Biochemist: The target is an EVE domain-containing protein: MNYWLLKTEPEEYSWDDLIKDKKGIWDGVKGNQALNNISRIQIGDRVFIYHTGKERSIIGTAEITSDPYPDPTEKDNKYLVFQLVPTAKLERPVSLQKIKELANDDSDEEKDILKNWELVRQPRLSIVPVTYEQWKKVIDVSSNGSIR

The starting antibody Fv, numbered sequentially along each chain, is: VH: DVQLQESGPSLVKPSQTLSLTCSVTGDSITFVYWSWIRKFPGNRLEYMGYVDYSDKASYNPSLKSRISITRDTSKNQYYLDLNSVTTEDTATYYCANGILAYWGQGTLVTVSA VL: DIVLTQSPATLSVTPGNSVSLSCRASQSVSNFLHWYQQKSHESPRLLIKYIAALDSGIPSRFRGRGRGTRFRLSINSVETEDFGMYFCQQSQSDPYTFGGGTKLEIK

Backbone model:
């Protein structure tokens, strides 16, 4: 099982839109690194939904319900899409700013887990791999309501 | 980990309302859909419906005039109300999350005079 | 409602042998076909989601296959702990529906 983070502009497709749809198709990804990451997505993988723009925060989780396949609306088969369903809302959104603060906190025993994360190091990557340790850290931050 | 636990009466008289509570404990995340399922004598499972985090509910058409599913986020609880019960409503009732990966232990409710 | 028909109703097997259980849907359920195990006095346990994806902690002797309207659950080398009821379930359309179940029992 793999973990991912999917970035979306909430004005175009928000977490609330995914909830309303109940089943979503993730499309419109054009970047080569992001498409390569999509090619590794599998049914049953878990994902974070991340709102870009002013929010810059992880909002909720979803589960992948299809293997990646060519977008039927595109002539070029390299443009992959996949399906997902929402599973849970984080108790508190986890902002990129909070993640960066924790990644640079010398008192945090787990700072290196976040410091090396592509979410922090590659801000333009829209399909981001997540390690199990990174997944757990985000969930812990959302639950503890850490103010640090 | 997430744990779900049903509570409520084990015996209900015909024509009364069956009311059950699902209490959720564990992880910090809130499932976006909460479901009720029942299992009749003879091992038939029936999906009863769900409520989402926006308080919108969806019910099995076979029950929609009798069923209400609601939530109380301050208590992290979800409720089933089934009106005008008959002996045909005798079943084990389960709460579960929307993808049916986490289930409560189940509670047997008997409808009899 | 989408009707799920499971067969056989009962399957007797000697531990160590392999079995296959059938689930047929009255219309396409796409990828939204799942398998549950229920042992006596227990709650249903998710085994396989989305046709073939094992849920966390489920042994690899369980396998799901199928597409569209026809699905199978296979158990390689059945163990004594595997005896019980097995249900398929669809989440393609509301209301979600379950199959009538297959009882796996010791021969």
């Amino acid at each position: 099982m793999n973990y991912w983070l999917l970035k979306t502009e909430p004005e175009e497709y928000s977490w609330d839109d995914l909830i309303k749809d109940k089943k979503g198709i993730w499309d419109g990804v054009k970047g080569n690194q992001a498409l390569n990451n999509i090619s590794r997505i599998q049914i049953g993988d878990r994902v974070f939904i991340y709102h870009t723009g002013k929010e810059r925060s992880i909002i909720g989780t979803a589960e992948i319900t299809s293997d990646p396949y060519p977008d039927p609306t595109e002539k070029d088969n390299k443009y992959l899409v996949f399906q997902l369903v929402p599973t849970a809302k984080l108790e508190r959104p986890v902002s990129l700013q909070k993640i960066k603060e924790l990644a640079n906190d010398d008192s945090d025993e787990e700072k290196d887990i976040l410091k090396n994360w592509e979410l922090v190091r590659q801000p333009r990557l829209s399909i981001v791999p997540v390690t199990y340790e990174q997944w757990k850290k985000v969930i812990d931050v959302s639950s503890n309501g850490s103010i640090r | 980990d997430v744990q779900l636990q049903e509570s409520g009466p084990s015996l209900v008289k015909p024509s009364q309302t069956l009311s059950l509570t699902c209490s959720v404990t564990g992880d910090s995340i809130t499932f976006v859909y909460w479901s009720w399922i029942r299992k009749f004598p003879g091992n038939r499972l029936e999906y009863m419906g769900y409520v989402d985090y926006s308080d919108k509910a969806s019910y099995n058409p076979s029950l929609k005039s009798r069923i209400s599913i609601t939530r109380d986020t301050s208590k992290n609880q979800y409720y089933l109300d089934l009106n005008s019960v008959t002996t045909e409503d005798t079943a084990t009732y389960y709460c579960a999350n929307g993808i049916l990966a986490y289930w409560g232990q189940g509670t047997l409710v008997t409808v009899s005079a | 409602d989408i009707v799920l028909t499971q067969s056989p109703a009962t399957l007797s097997v000697t531990p160590g042998n392999s079995v296959s259980l059938s689930c047929r849907a009255s219309q396409s359920v796409s990828n939204f076909l799942h398998w549950y195990q229920q042992k006596s006095h227990e709650s249903p346990r998710l085994l396989i989601k989305y046709i073939a994806a094992l849920d966390s902690g489920i042994p690899s002797r369980f396998r799901g296959r199928g597409r569209g309207t026809r699905f199978r659950l296979s158990i390689n080398s059945v163990e004594t702990e595997d005896f019980g009821m097995y249900f398929c379930q669809q989440s393609q359309s509301d209301p979600y529906t379950f199959g009538g179940g297959t009882k796996l029992e010791i021969k």

Structural biologist: All structures and binding effects here are computed, not measured.

Biochemist: What happens with heavy-chain V32A plus light-chain F32L/Y50G?

Structural biologist: Predicted binding is much weaker, with no reliable docking. Heavy-chain Val32, in CDR-H1, nestles against target Trp15, Ile19, Pro86, Thr87 and Ala88. Light-chain Phe32 covers target Lys23, Thr65 and Val85, while light-chain Tyr50 contacts target Ile43, Glu63 and Thr65. Smaller side chains probably leave gaps, though no substitution can be blamed individually.

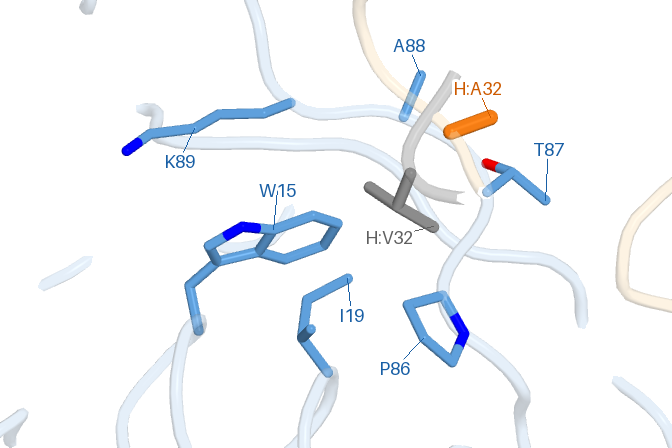
Heavy-chain V32A near target Trp15, Ile19 and Pro86, with the old side chain gray, the new orange and the target blue. These views use one predicted model apiece and draw its polar contacts as dashes; the text counts only contacts that most of the models share.

Biochemist: And light-chain Q92F, in CDR-L3?

Structural biologist: It gives a far poorer predicted binder, with an uncertain pose. Gln92 hydrogen-bonds to target Lys23 through its backbone, which phenylalanine could also do, so the contacts don't explain this.

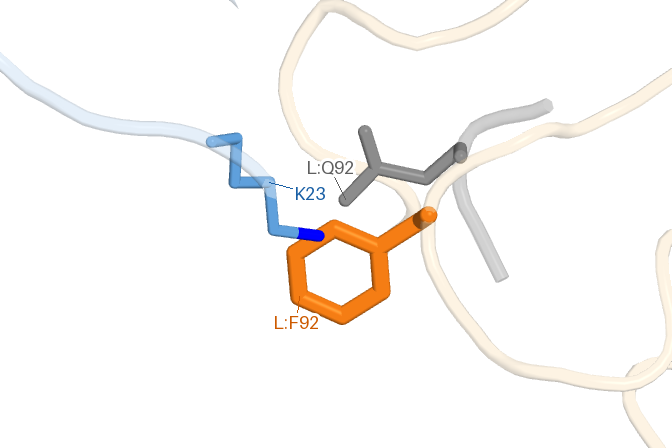
Light-chain Q92F beside target Lys23.

Biochemist: What about heavy-chain Y33D?

Structural biologist: Predicted binding is far weaker, and the placement becomes unreliable. Tyr33 hydrogen-bonds to the backbone of target Ile19, in a helix. Aspartate is probably too short to reach, and puts charge where a ring sat.

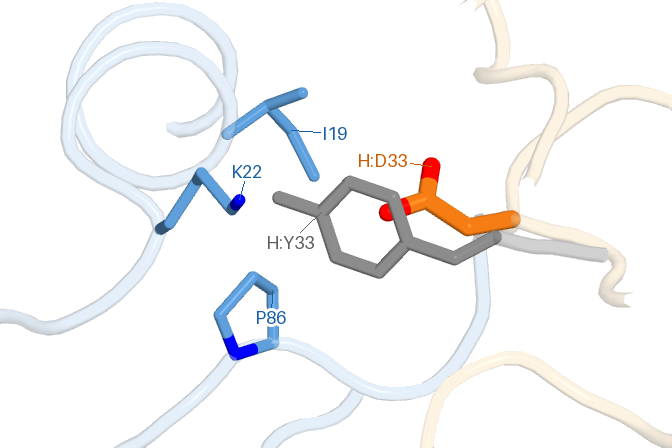
Heavy-chain Y33D, overlaid on the earlier pose, near target Ile19, Lys22 and Pro86.

Biochemist: The next round combines heavy-chain Y33I/Y50D with light-chain Y50F.

Structural biologist: That is a much poorer predicted binder, lacking a convincing pose. Each tyrosine makes a hydrogen bond: heavy-chain Tyr33 to target Ile19, heavy-chain Tyr50 to target Lys22, and light-chain Tyr50 to target Glu63. Losing the hydroxyls together may matter, but their effects can't be separated.

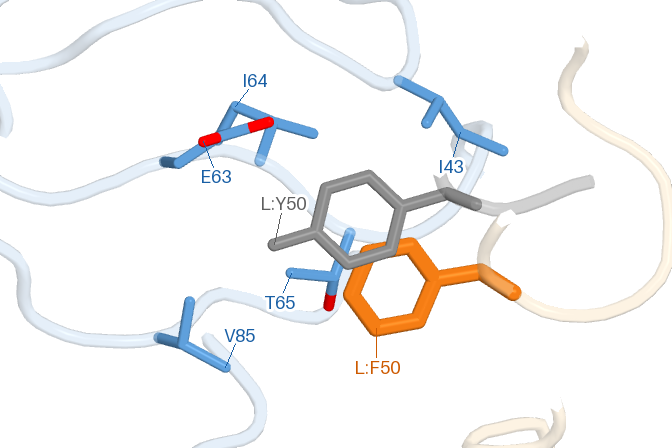
Light-chain Y50F near target Ile43, Glu63 and Thr65.

Biochemist: How does light-chain Y50R fare?

Structural biologist: Predicted binding is much weaker, with no dependable pose. Arginine could in principle pair with target Glu63, but light-chain Lys49 already forms that salt bridge. Tyr50, in CDR-L2, offers both a flat packing surface and a hydrogen bond, which a flexible, charged side chain presumably cannot reproduce here.

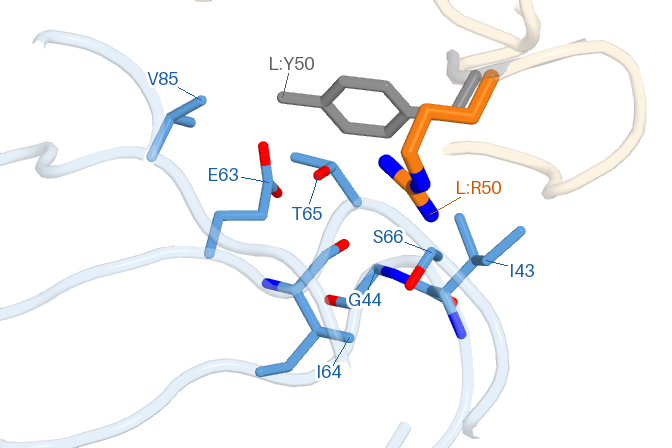
Light-chain Y50R, overlaid on the earlier pose, near target Ile43, Glu63 and Thr65.

Biochemist: What does heavy-chain T30A do?

Structural biologist: It makes a far poorer predicted binder that cannot be docked confidently. Thr30 forms a backbone-to-backbone hydrogen bond with target Lys89, in a strand. Alanine keeps those atoms, so the effect may be indirect, perhaps through the shape of CDR-H1.

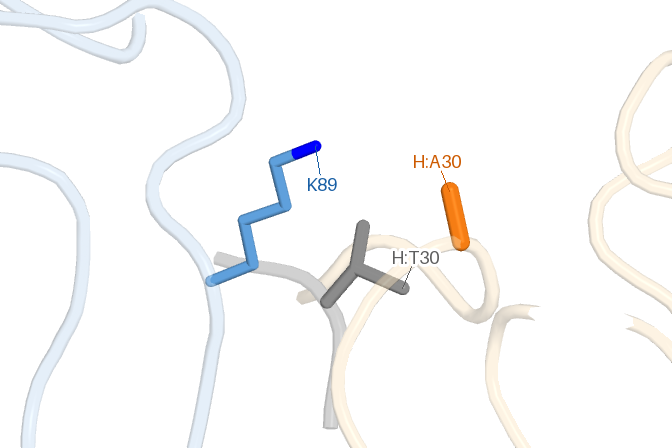
Heavy-chain T30A, overlaid on the earlier pose, beside target Lys89.

Biochemist: And heavy-chain T30I?

Structural biologist: Predicted binding is stronger, and this becomes the working design. The bond to target Lys89 persists, with no new contact to explain the gain. Threonine and isoleucine both branch at the beta carbon, unlike alanine, and such residues favor an extended backbone. I infer that this shape helps and the hydroxyl is unnecessary.

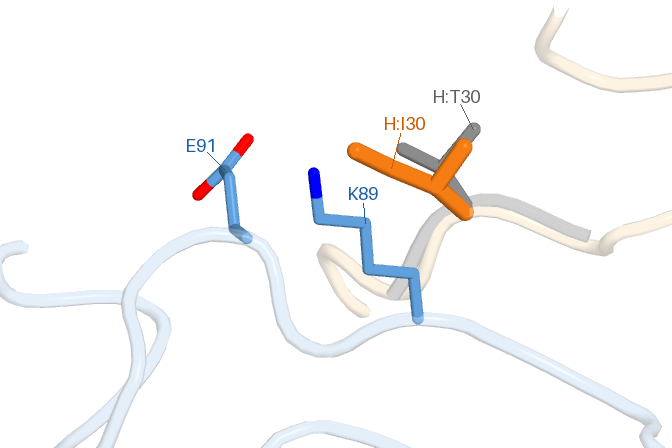
Heavy-chain T30I near target Lys89 and Glu91.

Biochemist: Building on that, what about heavy-chain S28H/Y33L with light-chain Y50L?

Structural biologist: Predicted binding is far weaker, leaving no trustworthy pose. Heavy-chain Ser28 lies against target Glu91 and Ser143, where histidine might be crowded. Neither leucine can supply the tyrosine hydrogen bonds to target Ile19 and Glu63. Any of these could contribute.

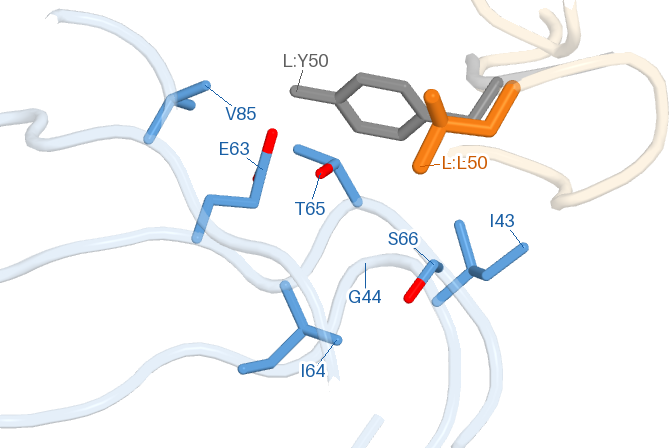
Light-chain Y50L, overlaid on the earlier pose, near target Ile43, Glu63 and Thr65.

Biochemist: How about heavy-chain V32N?

Structural biologist: The result is a much poorer predicted binder, its placement unresolved. Val32 fits a largely nonpolar patch between the target's Trp15 and Ile19 and its Pro86–Ala88 strand, while pairing backbones with target Thr87. Asparagine is similar in size, but burying its polar amide there is probably costly.

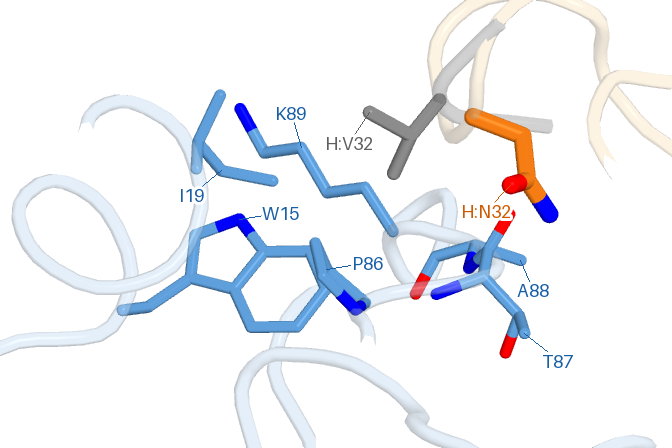
Heavy-chain V32N, overlaid on the earlier pose, near target Trp15, Ile19 and Pro86.

Biochemist: What comes of heavy-chain I29L?

Structural biologist: This is a better predicted binder, so Leu29 joins Ile30 in the working design. Like isoleucine, leucine rests against target Ala88 and Ile139, and its different branching may fit more comfortably. Heavy-chain Ser28 gains a hydrogen bond to the target Ile139 backbone, while heavy-chain Tyr33 loses its bond to target Ile19, suggesting that bond is dispensable.

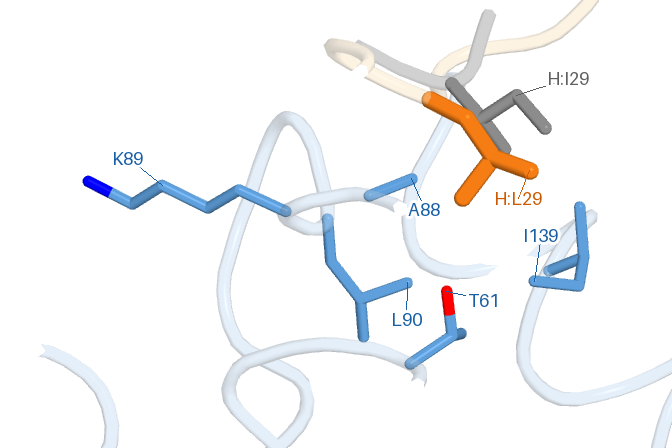
Heavy-chain I29L near target Ala88, Leu90 and Ile139.

Biochemist: And light-chain F32Y, in CDR-L1?

Structural biologist: Predicted binding is essentially unchanged, so Phe32 stays. Tyrosine keeps the packing against target Lys23 and Thr65 and adds hydrogen bonds to target Thr65 and Gln83. Heavy-chain Tyr33 also regains its bond and packs against target Ile19 and Pro86. However, heavy-chain Ser28 and light-chain Ser91 lose their bonds to target Ile139 and Lys23, respectively, so the effects may cancel.

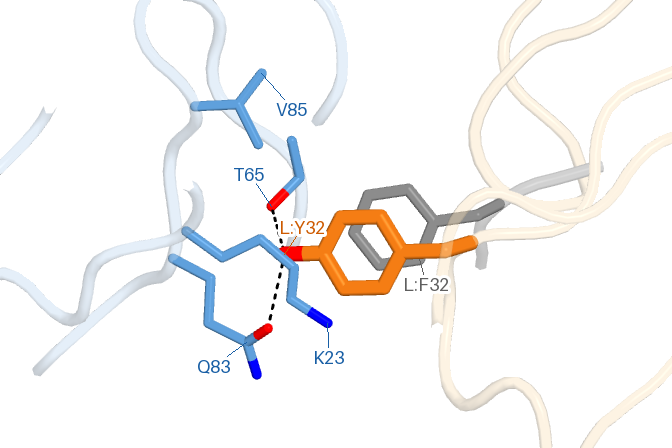
Light-chain F32Y near target Lys23, Thr65 and Gln83.

Biochemist: What follows from heavy-chain Y50N/I99Y with light-chain A53V?

Structural biologist: Predicted binding is stronger, and all three enter the working design. In CDR-H3, Ile99 touches only target Thr87, whereas Tyr99 spans target Val85, Pro86 and Thr87 and hydrogen-bonds to the Pro86 backbone. Light-chain Val53 sits against target Ile43, which alanine only grazes, and light-chain Asn31 now packs there too. Heavy-chain Asn50 gives up tyrosine's bond to target Lys22, and heavy-chain Ser28 loses contact with target Glu91 and Ile139. Fuller packing plausibly outweighs those losses, but no substitution earns sole credit.

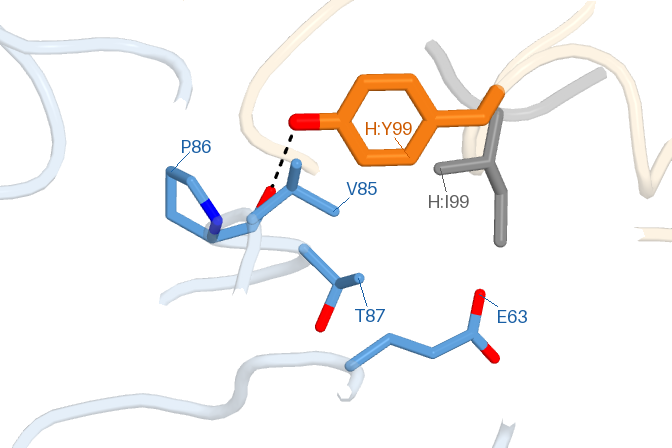
Heavy-chain I99Y near target Val85, Pro86 and Thr87.

Biochemist: What about heavy-chain I30T with light-chain S30D/A52S?

Structural biologist: That makes a poorer predicted binder, and it is not kept. Heavy-chain Thr30 retains the backbone bond to target Lys89. Light-chain Asp30 merely brushes target Gln83, where serine has no lasting contact, and light-chain position 52 stays disengaged. The contacts explain little; the drop fits the earlier preference for heavy-chain Ile30, although the light-chain substitutions could contribute.

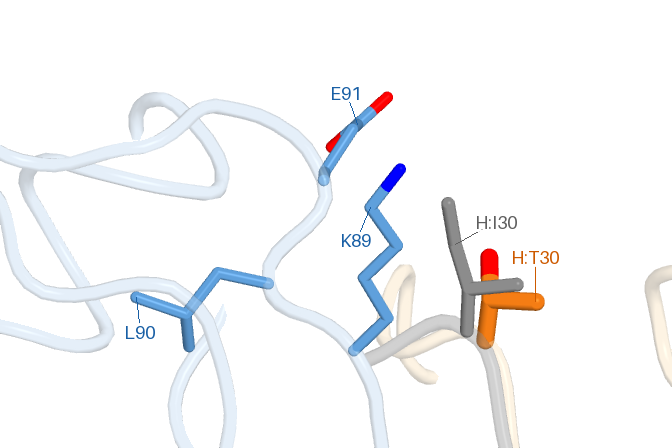
Heavy-chain I30T near target Lys89, Leu90 and Glu91.

Biochemist: And light-chain F32Y on the current working design?

Structural biologist: Here predicted binding is weaker, so Phe32 remains. Tyrosine preserves the packing and again bonds to target Thr65 and Gln83, while heavy-chain Tyr33 picks up contacts with target Ile19 and Lys22. But light-chain Ser91 again loses its bond to target Lys23, heavy-chain Leu29 leaves target Leu90, and light-chain Asn31 no longer packs against target Ile43. The hydroxyl seems to gain its bonds at the expense of fit elsewhere.

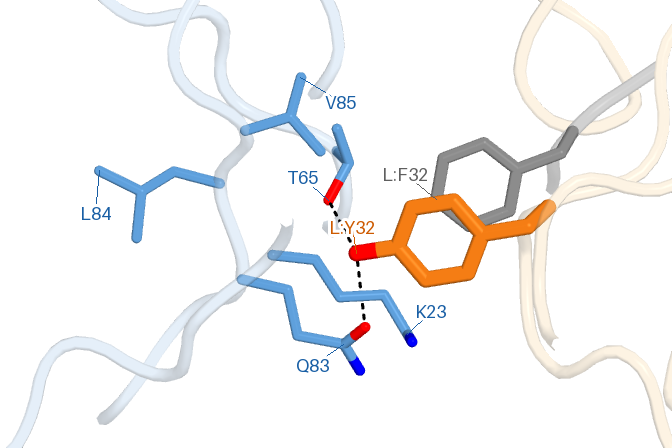
Light-chain F32Y near target Lys23, Thr65, Gln83 and Val85.

Biochemist: Which design is best overall?

Structural biologist: Heavy-chain I29L/T30I/Y50N/I99Y with light-chain A53V is a far better predicted binder than the start, with a confidently modelled interface: VH: DVQLQESGPSLVKPSQTLSLTCSVTGDSLIFVYWSWIRKFPGNRLEYMGNVDYSDKASYNPSLKSRISITRDTSKNQYYLDLNSVTTEDTATYYCANGYLAYWGQGTLVTVSA VL: DIVLTQSPATLSVTPGNSVSLSCRASQSVSNFLHWYQQKSHESPRLLIKYIAVLDSGIPSRFRGRGRGTRFRLSINSVETEDFGMYFCQQSQSDPYTFGGGTKLEIK

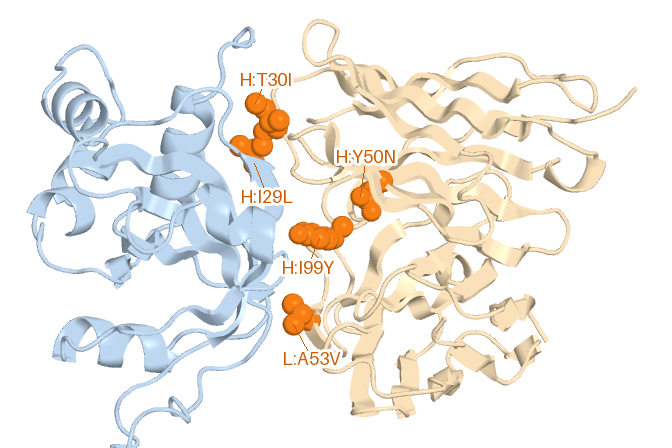
The final complex, target pale blue and binder pale orange, with side chains that differ from the start as orange spheres.

Biochemist: So what does this target want?

Structural biologist: The predictions favor close packing and backbone hydrogen bonds along its Val85–Lys89 strand. On the heavy chain, that means leucine at 29 against target Ala88 and Leu90, isoleucine at 30 beside target Lys89, and nonpolar valine at 32 against target Trp15 and Ile19. Heavy-chain Tyr53 also hydrogen-bonds to that helix, though it is never varied.

On the light chain, they favor Phe32 against target Lys23, Thr65 and Val85, Tyr50 and Lys49 engaging target Glu63, and backbone bonds from Ser91 and Gln92 to target Lys23. Heavy-chain Tyr99 and light-chain Val53 add packing, but are supported only as a group with heavy-chain Asn50.

They disfavor alanine at heavy-chain 30, asparagine at 32 and aspartate at 33, along with arginine at light-chain 50 and phenylalanine at 92. Extra hydrogen bonds, as with light-chain Tyr32, need not strengthen predicted binding when neighboring contacts are lost.